Biochemist: A tryptophan sits on a helix of this DUF6879 domain-containing protein from Actinomycetes, at a site mixing aromatic and charged residues. What suits such a surface?

The target is: MVGATQRSLAHLEMREHYGHDDPAYLRWREGQRGDAVLPAEAEKWHELVRESVARGVTWRRLRVVPEPLTDYLRWEHHITTAVNVEAGEEVRWLPRRRASGLLLPGNDLWLFDRRTVKFHHLSPDPEGEGLIDHGDELTNDPAVVAQTIAAFDAAWEHGILHGEFQPD

The starting minibinder, our first template, is: MSAKTDIMLALLMLPDDVGQQVYFLVEDAIEKGLDEEKIKELFDEFLEEFIEAVQENGDNKEAMQEVVDEFAEKLEEAQEEQEEQ

The two are predicted to dock like this:
């Protein structure tokens, strides 16, 4: 039984962008800085993470990235301290050339309590700057969960802590 | 708020479109003053039913939406009962 209270979350992000039409990203591209370049939901996200960490929930976020970072990923790196790390998430960056020996999942995902996986099925919009959301897939299948845990844990161990990751 | 935080955390497990609907339902109930322990009880029942619906019906969006709609109805009923007291 999956309850309403969770003890651990892991998020694997492997896409080079999540929508070039994001207004906060566009303001960053125009040269704006500070709160103007934080995503619209950043404050609510920060509060959720902070309150859950106070209750003992752990959050791990791994971003698998090319080098050099795309401009979108430079924006994400710029905002990660305020949006994620200061709220209490553990964030690591994994350059793809450090991952050549790893088996990575095909889709971005969340792993909940090491028992449930949610896959994000996304594709670029060929007609625009956004993404096409093909829906999420939720599964408790023991074989899928075990494979996901193994892949995430291995990739995590090769990841570079956010404060140590130099994108230039 | 312990109950609200638990609910919001659990919303991440839902498909994003369902999670967004449920988020607004919960926020609306809180804004209208429904007791948060009652909201938590109804949410926990909803979550169990939603997971069962996914397991029984796969990607049948109508079946999943019915569970969400029932949650909305139960929130409205609970609001009315609380206002009568």
């Amino acid at each position: 039984m999956v309850g309403a209270t969770q003890r651990s979350l892991a998020h694997l992000e492997m896409r080079e962008h999540y929508g070039h039409d994001d207004p906060a990203y566009l303001r960053w591209r125009e040269g704006q800085r500070g709160d103007a370049v934080l995503p619209a939901e950043a404050e609510k996200w920060h509060e959720l993470v902070r309150e859950s960490v106070a209750r003992g929930v752990t959050w791990r976020r791994l971003r698998v990235v090319p080098e050099p970072l795309t401009d979108y990923l430079r924006w994400e790196h710029h905002i990660t301290t305020a949006v994620n790390v200061e709220a209490g998430e553990e964030v690591r960056w994994l350059p793809r050339r450090r991952a050549s020996g790893l088996l990575l999942p095909g889709n971005d995902l969340w792993l909940f309590d090491r028992r449930t996986v949610k896959f994000h099925h996304l594709s670029p919009d060929p007609e625009g700057e956004g993404l096409i959301d093909h829906g999420d897939e939720l599964t408790n299948d023991p074989a899928v969960v075990a494979q996901t845990i193994a892949a995430f844990d291995a990739a995590w161990e090769h990841g570079i802590l956010h404060g140590e990751f130099q994108p230039d | 708020m312990s109950a609200k935080t638990d609910i919001m955390l659990a919303l991440l497990m839902l498909p994003d479109d369902v999670g967004q609907q449920v988020y607004f339902l919960v926020e609306d109930a809180i804004e209208k003053g429904l007791d948060e322990e009652k909201i938590k009880e109804l949410f926990d029942e909803f979550l169990e039913e939603f997971i069962e619906a996914v397991q029984e019906n796969g990607d049948n969006k109508e079946a999943m939406q019915e569970v969400v709609d029932e949650f909305a109805e139960k929130l409205e009923e609970a609001q009315e009962e609380q206002e009568e007291q």

Structural biologist: The structures and binding effects are all computed, so take them as plausible estimates rather than measurements.

Biochemist: What does L12F+D16Q do? Binder L12 rests against target W45, W59 and F112, while D16 pairs with target K118 near the acidic D133 and D136.

Structural biologist: That candidate comes out behind in the prediction. F12 adds target L48, but Q16 loses the salt bridge, which may outweigh any relief from charge repulsion.

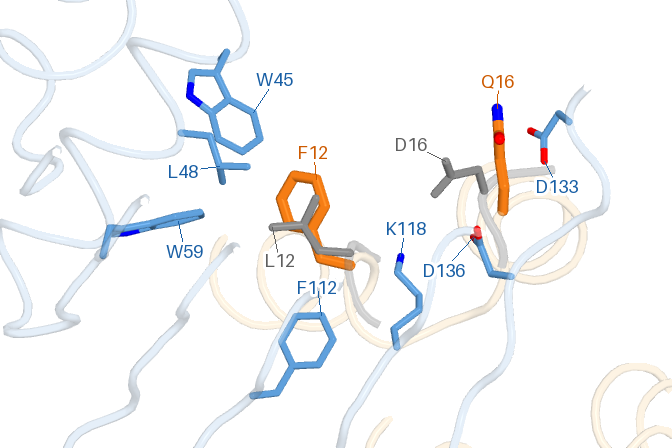
L12F+D16Q near target W45, W59 and K118, with old side chains gray, new ones orange and target residues blue. The close-ups each come from a single predicted structure, whose polar contacts are dashed; the text goes by what most predictions agree on, which may be fewer bonds.

Biochemist: And T5G+L12F? Binder T5 hydrogen-bonds to target E51.

Structural biologist: Predicted binding is about the same. G5's backbone bonds to target R55, F12 loses target W59, and contacts form with target V2 and T5. Binder D16 loses its salt bridge here too, so neither that loss nor phenylalanine is always costly.

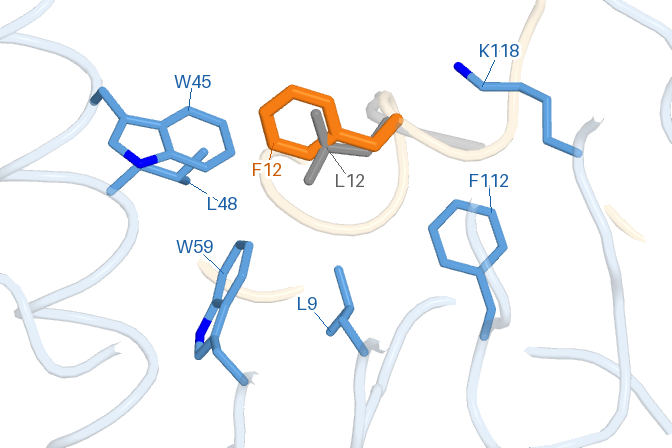
L12F among target W45, W59 and F112.

Biochemist: What about L9A+L47D? Binder L9 nestles among target Q6, L9, S52, V57 and W59; binder L47 grazes target G3 and A4.

Structural biologist: The predicted effect is strongly negative, and no reliable pose emerges. Alanine may leave a hollow, or aspartate may be unwelcome in place of a hydrophobic residue.

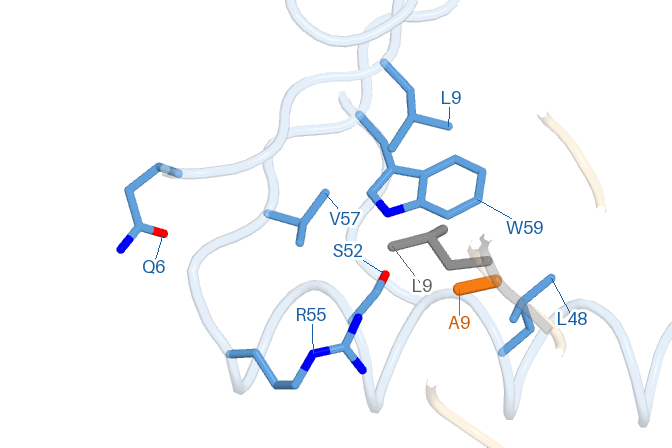
Binder L9A with target S52, V57 and W59.

Biochemist: Suppose that leucine becomes charged, in L9E+Y23K? Binder Y23 hydrogen-bonds to target K44.

Structural biologist: Expected affinity hardly moves. E9 forms salt bridges with target R7 and R55 and a hydrogen bond with S52, while K23 faces the like charge of target K44. Polar contacts may compensate for the lost leucine packing.

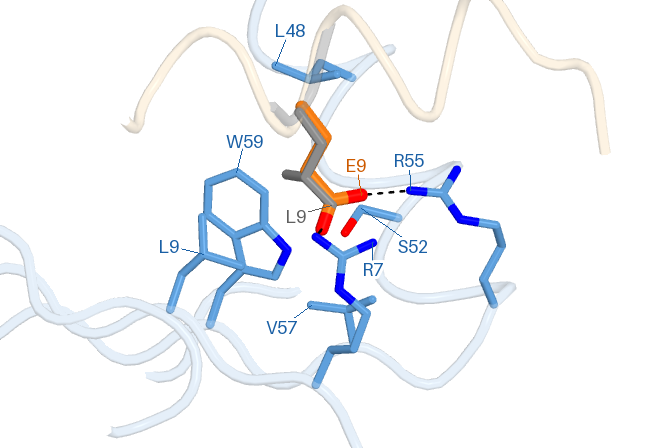
Binder L9E with target R7, S52 and R55.

Biochemist: How does D6Y+L14S fare? Binder D6 has a salt bridge to target R55, and L14's backbone bonds to target K118.

Structural biologist: It is predicted to diminish binding sharply, leaving the binder's placement uncertain. Tyrosine cannot replace the charge pair, though serine could also unsettle the binder's loop.

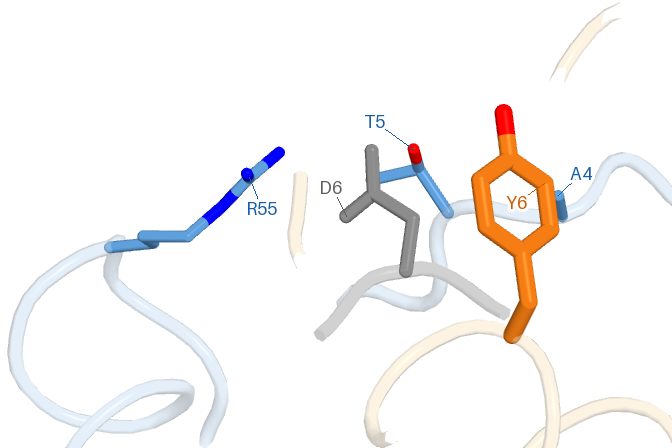
D6Y, overlaid on the earlier design's pose, near target A4, T5 and R55.

Biochemist: And D6H+M13F? Besides that same aspartate, it replaces binder M13, which lies against target Q6 and F112.

Structural biologist: Predicted binding is far weaker, again without a trustworthy pose. Both candidates that remove D6 suffer, pointing to its salt bridge, but each carries a second mutation.

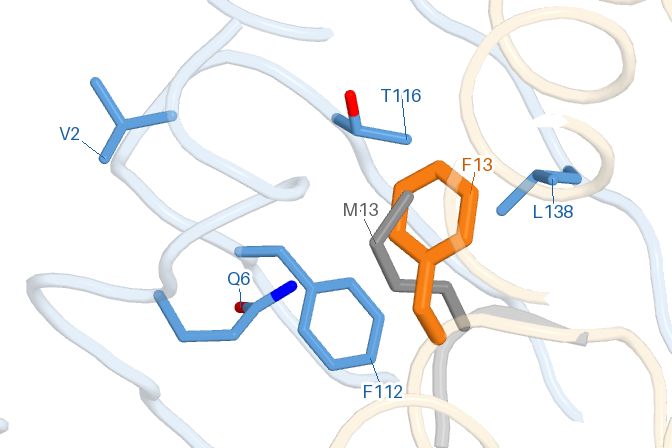
M13F near target Q6, F112 and T116.

Biochemist: What happens with I51L+Q55G, in the binder's third helix? I51 has no lasting target contact, and Q55 only brushes target N140.

Structural biologist: This pair is expected to enhance affinity and becomes the template. L51's backbone bonds to target N140, binder P15 and V54 meet target L138, and binder D59 reaches target E137. The helix may settle better against that strand, though neither mutation can be credited alone.

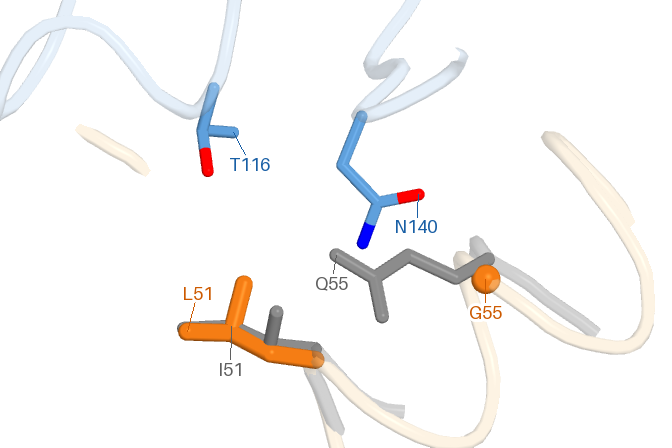
I51L+Q55G near target T116 and N140, with the old binder overlaid on the new pose.

Biochemist: Then M13R+D59N? Binder M13 now touches target F112 and T116, and D59 leans on target E137.

Structural biologist: The prediction puts it level with the template. R13 pairs with target D113, and N59 bonds to the backbone of target L138. Losing other contacts with target L138 and N140 may cancel those gains.

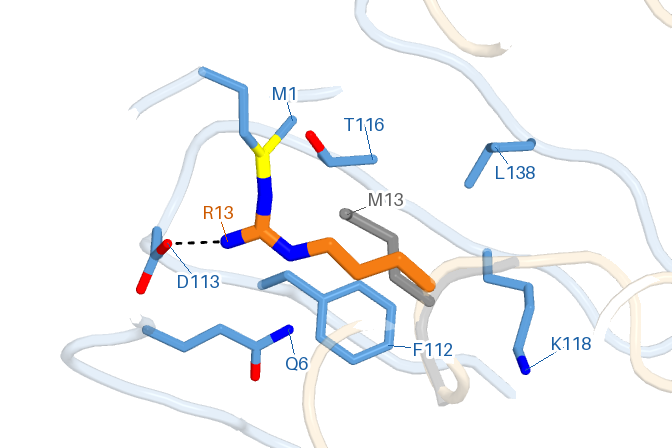
M13R with target Q6, F112 and D113.

Biochemist: What of G55S+E70K? Binder G55 skims target N140, and E70 has no regular partner on the target.

Structural biologist: The predicted effect is neutral. S55 hydrogen-bonds to target N140, perhaps merely replacing a bond to water, and K70 finds no stable partner either.

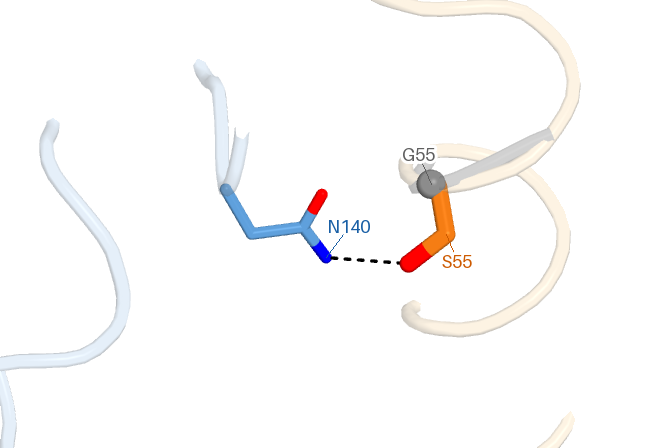
G55S beside target N140.

Biochemist: And L12A+D16E? Binder L12 still sits among the target's aromatic rings, with D16 close to target D133 and D136.

Structural biologist: These mutations are expected to reduce affinity. A12 keeps the backbone bond to target K118 but loses the aromatic packing, and E16 remains near target D133. Alanine is probably too short, while glutamate leaves the repulsion unresolved.

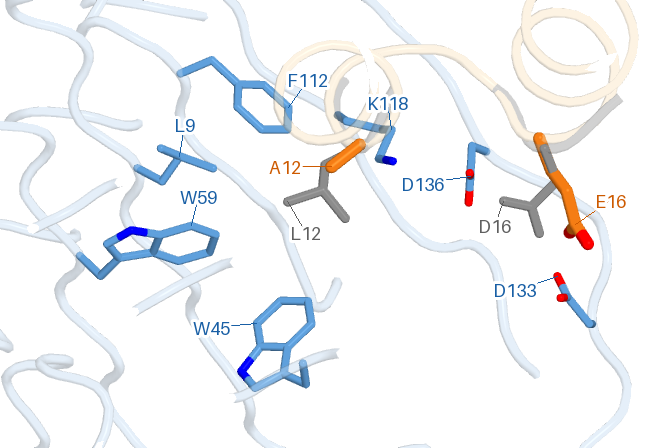
L12A+D16E with target W45, W59, F112 and D133.

Biochemist: How about D16K+D59N? Binder D16 faces those two target aspartates, and D59 touches target E137.

Structural biologist: It comes out ahead in the prediction, and both mutations join the template. K16 forms a salt bridge with target D133 and a backbone bond with D136; N59 touches target L138 and bonds to its backbone. Turning repulsion into attraction is the likeliest reason, since D59N brought no net gain alongside M13R, but no candidate isolates it.

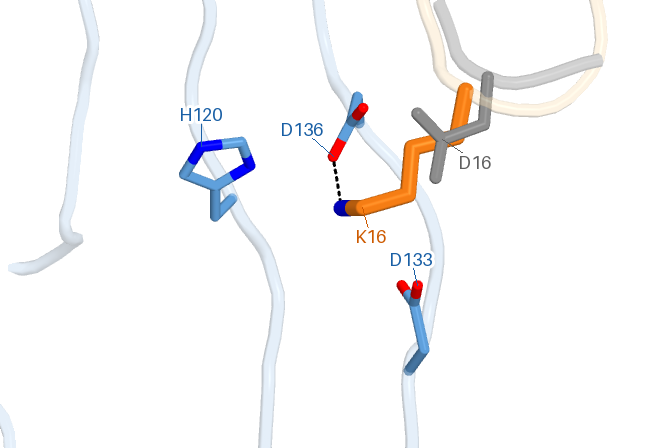
D16K with target H120, D133 and D136.

Biochemist: What does L14N+E48S do? Binder L14 makes its backbone bond to target K118, and E48 scarcely reaches target M1.

Structural biologist: It falls far behind in the prediction, with no dependable pose. Both polar replacements of L14 occur in poorly faring pairs, so leucine may support the loop's shape, although its target contacts don't explain this.

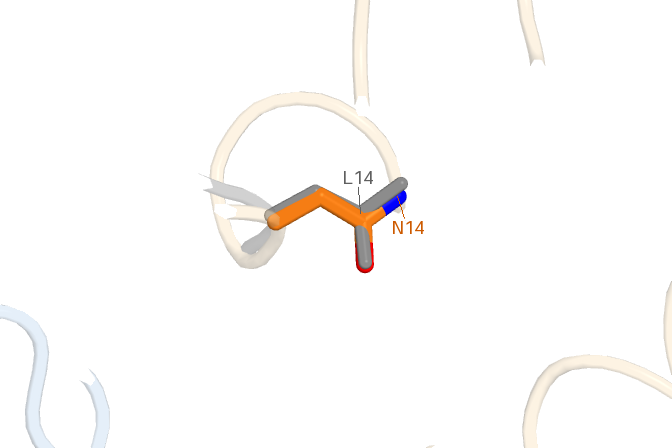
L14N, with no target residue close enough to draw.

Biochemist: And L51F+G55N? Binder L51 bonds through its backbone to target N140, which G55 just grazes.

Structural biologist: Predicted binding is essentially unchanged. F51 trades that bond for packing against target T116 and L138, binder M13 loses target T116, and N55 stays marginal. It looks like an even exchange.

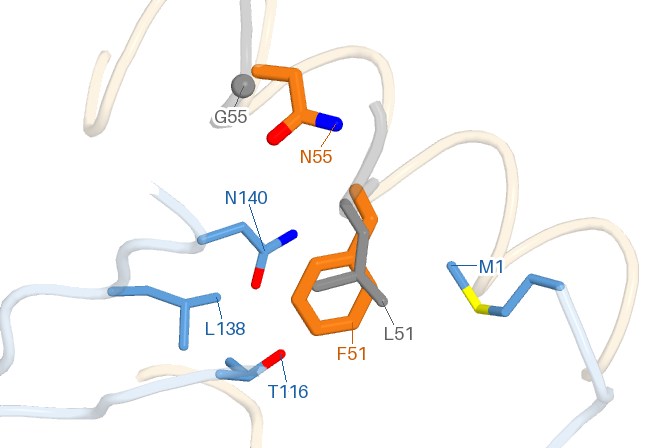
L51F+G55N near target T116, L138 and N140.

Biochemist: What about M1Q+A10G? Binder M1 has no consistent target contact, while A10 rests on target A4.

Structural biologist: The pair is predicted to boost binding and is carried into the template. Q1 gains no lasting contact and G10 only brushes target Q6, so the contacts leave this gain unexplained.

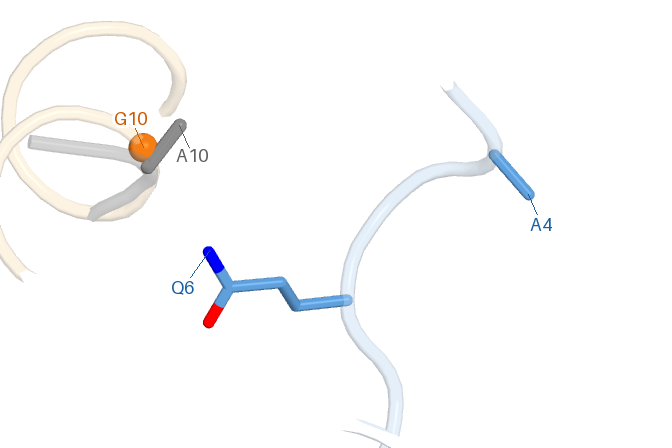
A10G near target A4 and Q6.

Biochemist: And L12F+K16T? Binder L12 now touches target W45, W59, W110 and F112, and K16 pairs with both target D133 and D136.

Structural biologist: The predicted effect is negative, so the template stays. F12 exchanges target W59 for target L9, and T16 hydrogen-bonds to target D136 but loses both salt bridges. Since L12F is tolerated alongside T5G, the missing charge is the likelier cause.

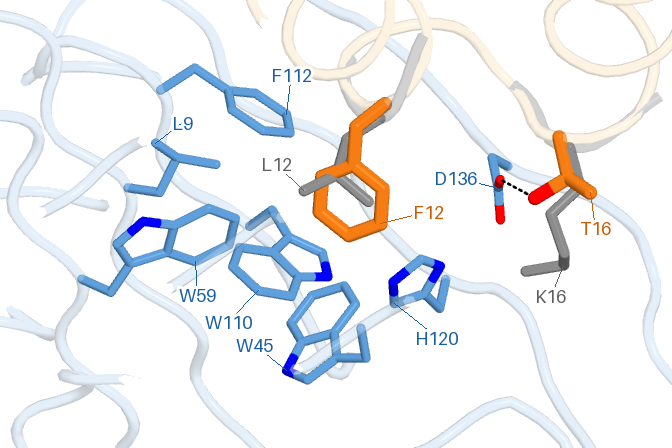
L12F+K16T with target W45, W110, F112 and D136.

Biochemist: Which design is best overall?

Structural biologist: The one carrying M1Q+A10G+D16K+I51L+Q55G+D59N. Its predicted binding is far stronger than the starting design's, and its interface is modelled with confidence.

Its sequence is: QSAKTDIMLGLLMLPKDVGQQVYFLVEDAIEKGLDEEKIKELFDEFLEEFLEAVGENGNNKEAMQEVVDEFAEKLEEAQEEQEEQ

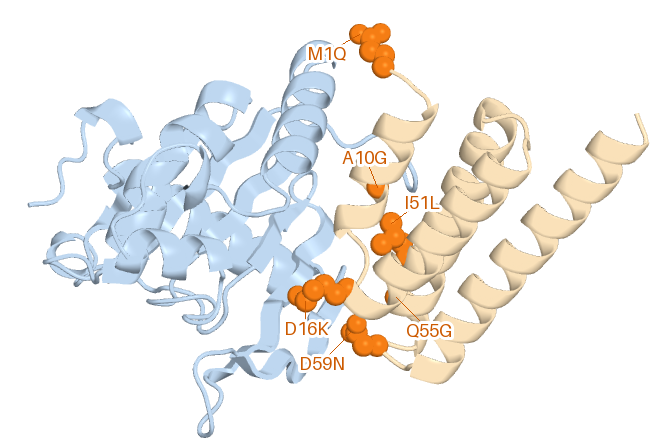
The final complex, with the target pale blue, the binder pale orange and side chains that differ from the start as orange spheres.

Biochemist: So what does this target want from a binder?

Structural biologist: The predictions favor a hydrophobic center flanked by complementary charges. Binder L12 fits the target's aromatic cluster, with M13 against target F112 and T116. Binder L9 meets target L48, S52 and W59, though glutamate there can find polar partners instead. On the flanks, they favor aspartate at position 6 for target R55 and lysine at 16 for target D133 and D136. The binder's hydrophobic F50, L51 and V54 gather around target L138, whose backbone bonds to binder N59, while position 55 accepts glycine or small polar residues.

They disfavor alanine at binder positions 9 or 12, losing D6, polar residues at 14, and acidic or neutral residues in place of K16; phenylalanine at 12 shows no advantage. Because every candidate changes two residues, each preference remains an inference.